# A nanobody against a Vibrio 2Fe-2S ferredoxin-type domain

The surface this nanobody covers is a short helix rich in hydrophobic side chains, a neighbouring loop carrying lysine, cysteine, glycine and arginine, and the phenylalanine that ends the chain. It belongs to a 2Fe-2S ferredoxin-type domain-containing protein from Vibrio.

Target sequence: MTVELVVNNKTNMVTKGESISDKAHSIEGAEFSCLKGKCGRCLVEVINGELGHLSNSELEFLKLMGLATDGKYRLLCQGIAKSNAVVRKF

Starting nanobody: QVQLQESGGGLVQAGGSLRLSCAASGTTERIYAGGWYRQAPGKERELVAGINVLGNTNYADSVKSRFTISRDNAKNTVYLQMNSLKPEDTAVYYCAAVFRRYLFDRYWGQGTQVTVSS

In silico complex, binder last:
Amino acid sequence: MTVELVVNNKTNMVTKGESISDKAHSIEGAEFSCLKGKCGRCLVEVINGELGHLSNSELEFLKLMGLATDGKYRLLCQGIAKSNAVVRKF
Amino acid sequence: QVQLQESGGGLVQAGGSLRLSCAASGTTERIYAGGWYRQAPGKERELVAGINVLGNTNYADSVKSRFTISRDNAKNTVYLQMNSLKPEDTAVYYCAAVFRRYLFDRYWGQGTQVTVSS
């Protein structure tokens, strides 16, 4: 079963429950680097949908950035494809 | 080519104060968010304090009310005023900063030792 992940108006089909880091090389519209929640290369704003629980490294990074930690902002590489989601590069 | 230069570390008696500075060089890009982490031997590096371009701050509970983070945008510098220092504040303090132009990659200083003696 697949869900749509839209990143900066680029539609990506991912398997439901799949870690986005496992598909990072094929996700159009996003940039990735560390894949471990330690950099901001994949930082996005969540416009619609959700990407699962925030990792501890992701929370730390968002706190440094002064950003909300309630899921409005995510490091995309730390996300899980649970349902359709729309995100925009920060 | 972006470099973060830390200064202000050293040895201080318990109850004393130190002021750390972290200046960004090698760029004209303003620090979007910057702060300090610390790491004691055998422990994980932890965020101590952060400040962003809007002036929003975040502090670890263990340093709240004793440490104050601030920034000087004209000097592209972030400061950590550390008051009422305790032996448990002993660590290597690392400056970190991110920049919008550099896609919020986290840049690190080399670290400065802070030692608080009894």
């Amino acid at each position: 079963m697949t869900v749509e992940l839209v990143v900066n108006n680029k539609t990506n089909m991912v398997t439901k429950g799949e870690s986005i880091s496992d598909k990072a090389h094929s996700i159009e519209g996003a940039e990735f680097s560390c894949l471990k929640g330690k950099c901001g290369r994949c930082l996005v704003e969540v416009i619609n949908g959700e990407l699962g629980h925030l990792s501890n490294s992701e929370l730390e990074f968002l706190k440094l950035m002064g950003l909300a930690t309630d899921g409005k902002y995510r490091l995309l590489c730390q996300g899980i494809a649970k349902s359709n989601a729309v995100v925009r590069k920060f | 080519q972006v470099q973060l230069q830390e200064s202000g570390g050293g040895l201080v008696q318990a109850g004393g104060s130190l002021r750390l500075s972290c200046a960004a060089s090698g760029t004209t890009e303003r620090i979007y968010a910057g702060g300090w982490y610390r790491q004691a031997p055998g422990k994980e590096r932890e965020l101590v304090a952060g400040i962003n371009v809007l002036g929003n701050t975040n502090y670890a509970d263990s340093v709240k009310s004793r440490f104050t983070i601030s920034r000087d945008n004209a000097k592209n510098t972030v400061y950590l005023q550390m008051n009422s220092l305790k032996p448990e504040d002993t660590a290597v303090y690392y400056c970190a900063a991110v920049f919008r132009r550099y896609l919020f990659d986290r840049y690190w200083g080399q670290g400065t030792q802070v030692t608080v003696s009894s």

Residues are numbered sequentially along each chain, without an antibody numbering scheme. All structures and outcomes here come from computational prediction, and none from an assay.

At the start, the binder's Y32, A33, L47, N52, N58 and V98 gather around the target helix, at F61 and K63 to M65. CDR3 residues 103 to 106 run along the target loop from K38 to R41, with F104 also reaching the target's M65 and F90. Each mutant is built on the running best and compared with it.

## 1. G34->I

G34->I is expected to reduce affinity. This CDR1 glycine only grazes the target's L64, and isoleucine does no more. A branched side chain with no new contact to show for it may simply crowd its surroundings. The starting design remains the running best.

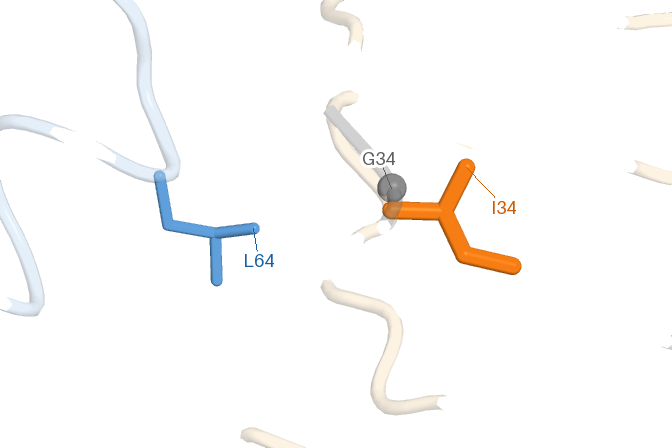
G34->I near the target's L64, with the old side chain gray, the new one orange and target residues blue. These views use one predicted model apiece and draw its polar contacts as dashes; the description keeps to bonds found in a majority of the models.

## 2. L103->P

With L103->P, predicted binding is greatly reduced, and the substitution is dropped. In CDR3, L103 rests against the target's R41 and shares a backbone-to-backbone hydrogen bond with it. Proline keeps no stable contact with the target. Its ring removes the amide hydrogen and restricts the backbone, either of which could spoil the fit to the target loop.

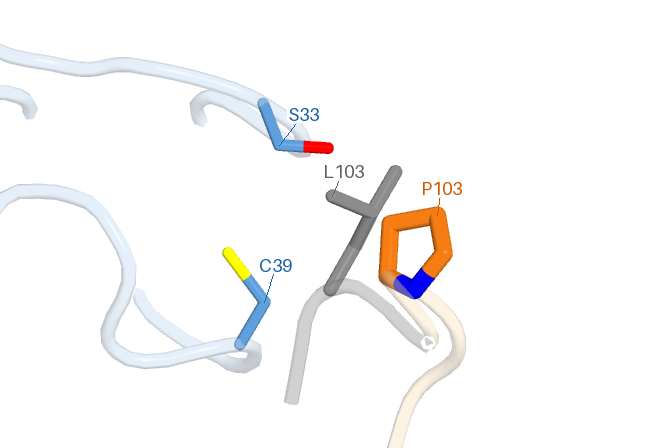
L103->P with the target's S33 and C39, the old binder superimposed on the new pose.

## 3. L103->G

L103->G leaves predicted binding essentially unchanged. Glycine gives up the packing against the target's R41 but retains the backbone hydrogen bond. This suggests that the leucine side chain adds little, and that proline's difficulty lies in the backbone. The running best keeps leucine.

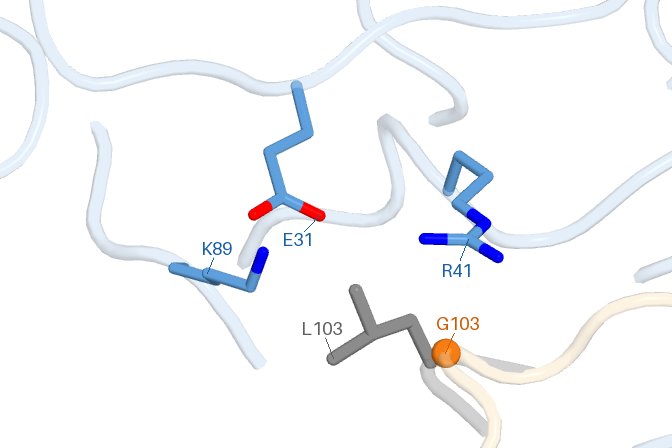
L103->G with the target's E31, R41 and K89.

## 4. N58->Y

Predicted binding is about the same with N58->Y. The CDR2 asparagine lies against the target's K63, and tyrosine takes over that contact without adding another partner. The long, flexible lysine can apparently accommodate either an amide or a ring. N58 stays.

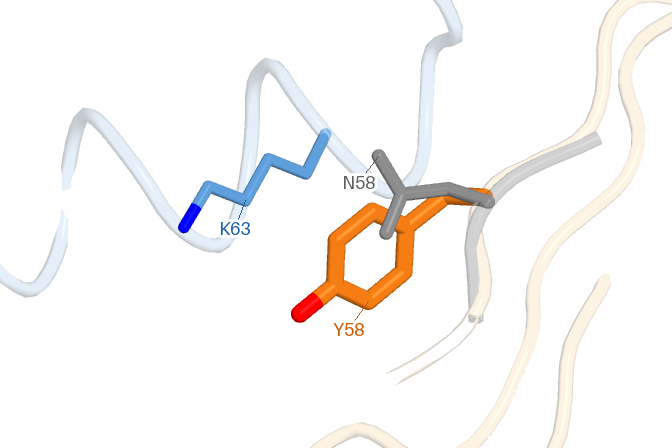
N58->Y beside the target's K63.

## 5. R106->T

R106->T is expected to enhance affinity, and this mutant becomes the running best. The CDR3 arginine packs against the target's K38 and hydrogen-bonds to its backbone. Threonine loses the packing but preserves the bond, while the backbone of framework residue L47 gains a hydrogen bond to the target's E60.

Removing a positive charge near the target's K38 and R41 may ease repulsion, and a shorter side chain may let the binder settle differently against the helix. A substitution can alter contacts well beyond its own position.

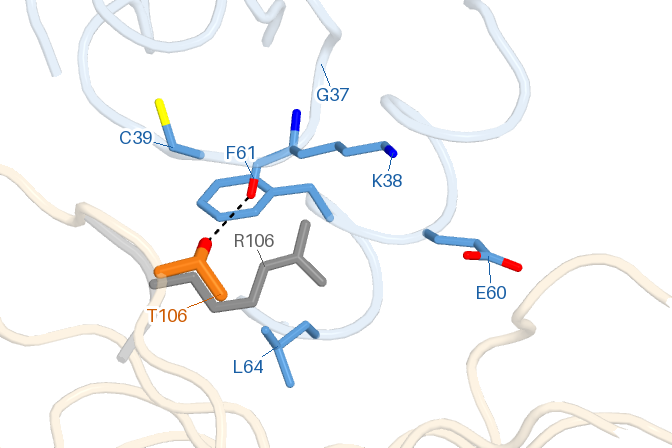
R106->T among the target's G37, K38, C39, E60, F61 and L64.

## 6. G35->I

G35->I is expected to reduce affinity sharply and is discarded. Like its CDR1 neighbour, G35 makes only glancing contact with the target's L64. With isoleucine here, the complex can no longer be modelled with confidence, so there are no new contacts to interpret. One plausible reading is that glycine leaves space the helix needs.

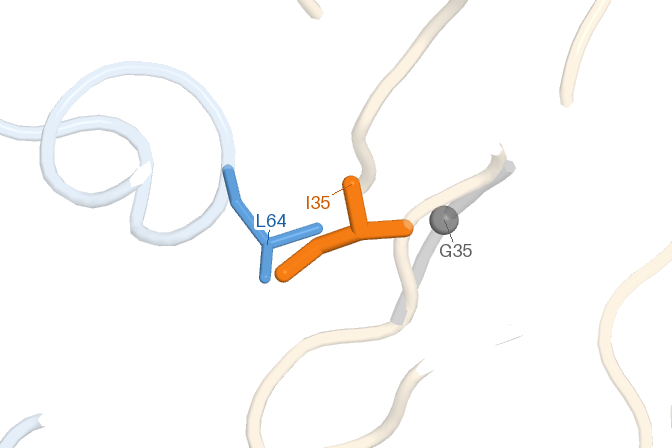
G35->I near the target's L64, the mutant superimposed on the earlier design's pose.

## 7. G34->H

Predicted binding falls steeply with G34->H, so glycine is retained. Histidine, like glycine, hardly touches the target's L64, but the interface changes around it. The binder loses the packing of A33 on M65 and of L47 on K63, along with the backbone hydrogen bond between F104 and the target's G40.

New contacts form from the binder's R100 to the backbone of F90, from L103 to E31 and from F104 to L43, but evidently do not compensate. Both isoleucine and histidine point to a shortage of room at position 34.

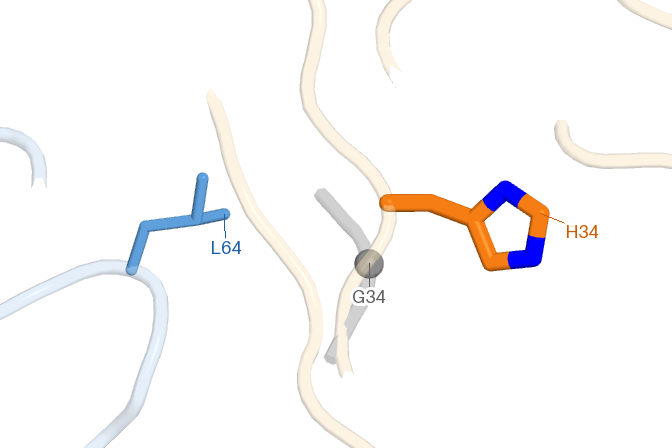
G34->H near the target's L64.

## 8. D105->A

D105->A makes no appreciable difference to predicted binding. The CDR3 aspartate forms a salt bridge with the target's R41, whereas alanine simply packs against that arginine. Charge pairs at a protein surface often yield little net benefit because both partners must shed water, which may be the case here. The running best keeps D105.

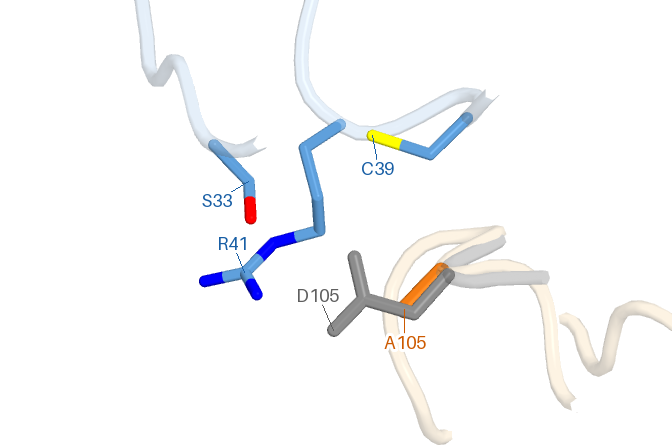
D105->A with the target's S33, C39 and R41.

## 9. I51->A

With I51->A, predicted binding holds steady. This CDR2 position has only marginal contact with the target's L64, before and after. Trimming it to a methyl group therefore seems to remove nothing the interface relies on. The substitution is not carried forward.

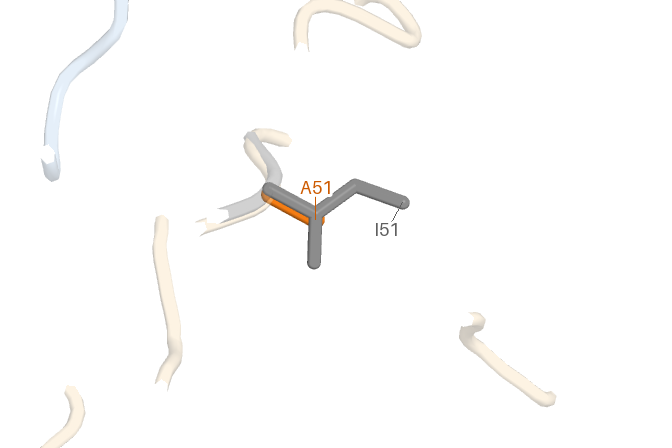
I51->A, with no target residue close enough to be drawn.

## 10. A33->Y

A large loss of affinity is predicted for A33->Y. In the running best, this CDR1 alanine's methyl group sits against the target's L64 and M65. The tyrosine mutant yields no reliable model of the complex, probably because a phenol ring cannot fit where the helix approaches so closely. Alanine stays.

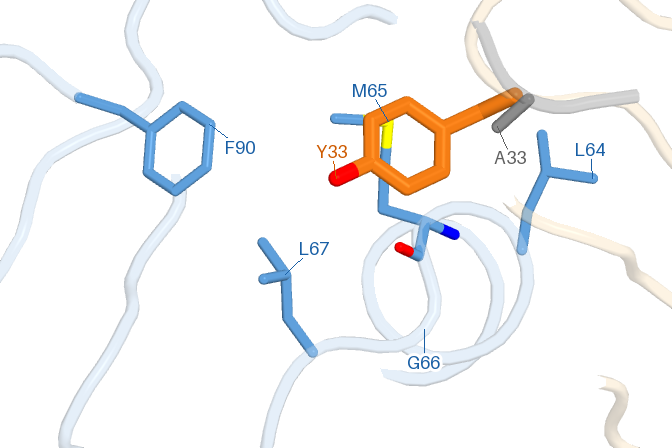
A33->Y with the target's L64, M65, G66, L67 and F90, the mutant superimposed on the earlier design's pose.

## 11. I51->V

I51->V leaves predicted binding much as it is. Valine is one carbon smaller than isoleucine and just as peripheral to the target's L64. Together with the alanine mutant, it suggests that the target is indifferent to shortening this side chain. I51 is kept.

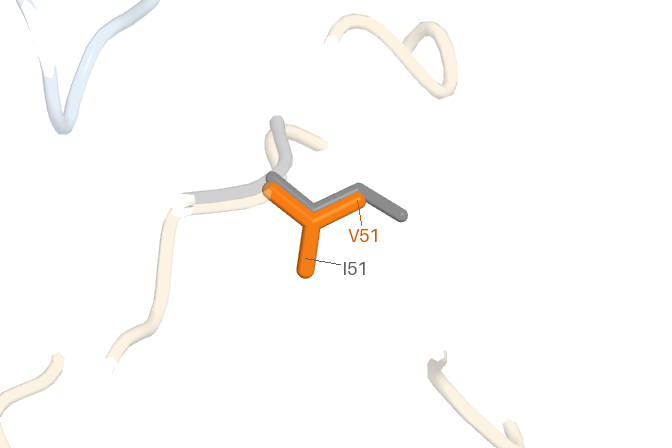
I51->V, with no target residue near enough to appear.

## 12. Y102->R

Predicted binding is strongly reduced by Y102->R, which is set aside. The CDR3 tyrosine only brushes the target's R41, and arginine instead brushes F90. These faint contacts do not explain so large an effect. Tyrosine may help shape CDR3, and an added positive charge may be unwelcome near the target's basic residues.

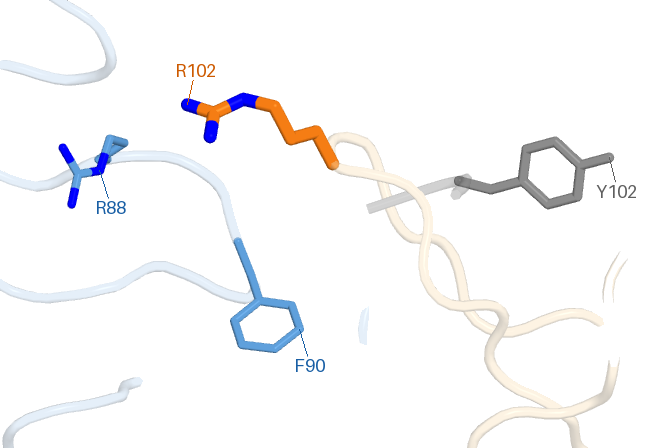
Y102->R with the target's R88 and F90, the old binder superimposed on the new pose.

## 13. L103->Y

L103->Y is expected to enhance affinity and joins T106 in the running best. At this stage L103 contacts the target through packing on R41, and tyrosine keeps the same partner. An aromatic ring can lie flat against arginine's guanidinium group in a cation-π interaction, which leucine cannot offer. That would account for a gain here even though removing the leucine side chain costs little, but the contacts do not establish such stacking.

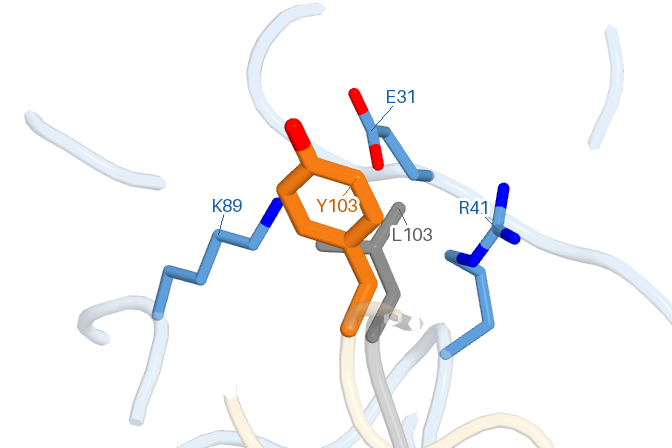
L103->Y with the target's E31, R41 and K89.

## 14. T106->L

With T106->L, predicted binding is reduced. The binder's threonine hydrogen-bonds to the backbone of the target's K38 and packs against C39. Leucine merely skims K38, C39 and L64, although the binder's Y32 picks up packing on F90.

Arginine and threonine both make the hydrogen bond and leucine does not, so a polar side chain appears to suit this position. T106 is retained.

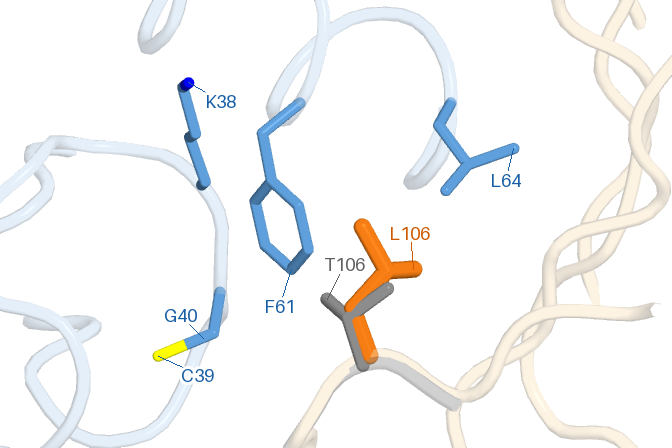
T106->L with the target's K38, C39, G40, F61 and L64.

## 15. Y102->M

Y102->M is expected to reduce affinity and is not adopted. Where tyrosine lightly touches the target's R41, methionine's backbone hydrogen-bonds to K89. The binder also gains contacts from V98 to M65, from R100 to the backbone of F90 and from Y103 to E31. However, it loses the hydrogen bonds from F104 to G40 and from T106 to K38.

Methionine is uncharged, so charge alone cannot explain why both replacements of Y102 fare worse. More likely, the ring helps hold CDR3 in register with the target loop.

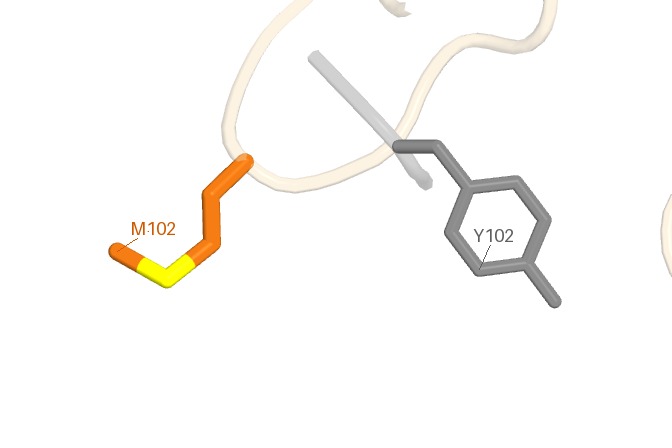
Y102->M, the old binder superimposed on the new pose, with no target residue close enough to be drawn.

## 16. F104->Q

F104->Q causes a large drop in predicted binding, and the running best stands. The CDR3 phenylalanine packs on the target's G40, M65 and F90 and pairs with G40 through the backbone. Glutamine only grazes S33, C34, K38 and C39.

The whole binder shifts. Its L47 loses the hydrogen bond to E60 and the packing on E60 and L64, while L54 meets F90, N56 meets G66 and the backbone of R100 bonds to R41. A polar amide seems unable to replace a ring that bridges the target's loop, helix and chain end.

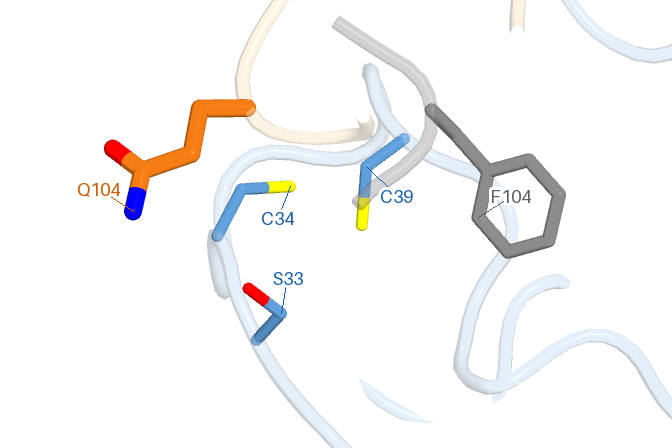
F104->Q with the target's S33, C34 and C39, the old binder superimposed on the new pose.

## The final design

The best design overall is the starting nanobody with L103->Y + R106->T. Its predicted binding is improved over the start, and its interface is modelled with confidence.

Final sequence: QVQLQESGGGLVQAGGSLRLSCAASGTTERIYAGGWYRQAPGKERELVAGINVLGNTNYADSVKSRFTISRDNAKNTVYLQMNSLKPEDTAVYYCAAVFRRYYFDTYWGQGTQVTVSS

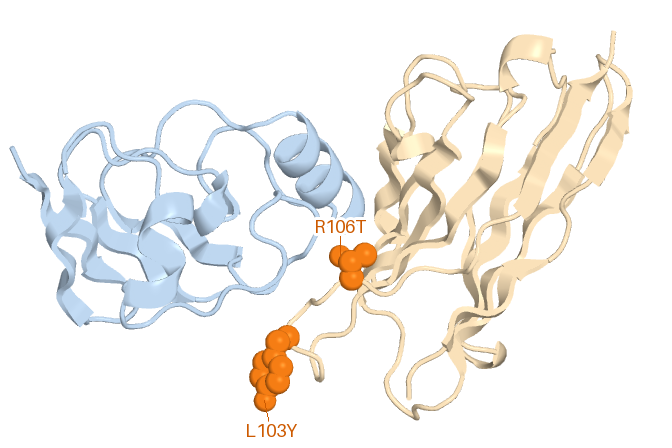
The whole final complex, with the target pale blue, the binder pale orange and the side chains that differ from the start as orange spheres.

## What this target wants

Along the target loop, the predictions favor a CDR3 with aromatic residues at 102 to 104 and a small polar residue at 106. F104 appears to be the anchor, contacting the target's G40, M65 and F90. Y103 lies against R41, T106 hydrogen-bonds to the backbone of K38, and Y102 seems to support the arrangement indirectly.

Against the target helix, they favor keeping CDR1 small, with alanine at 33 and glycine at 34 and 35. The binder's Y32, L47, N52 and V98 also contact the helix in the model, though their importance is untested. There is latitude at 51 (alanine or valine), at 58 (tyrosine) and at 105, where alanine can stand in for the salt bridge.

The predictions argue against bulk at 33 to 35, arginine or methionine at 102, proline at 103, a polar amide in place of F104, and leucine at 106. They also disfavor the mutants that trade the backbone pairing with the target's G40 for new contacts elsewhere.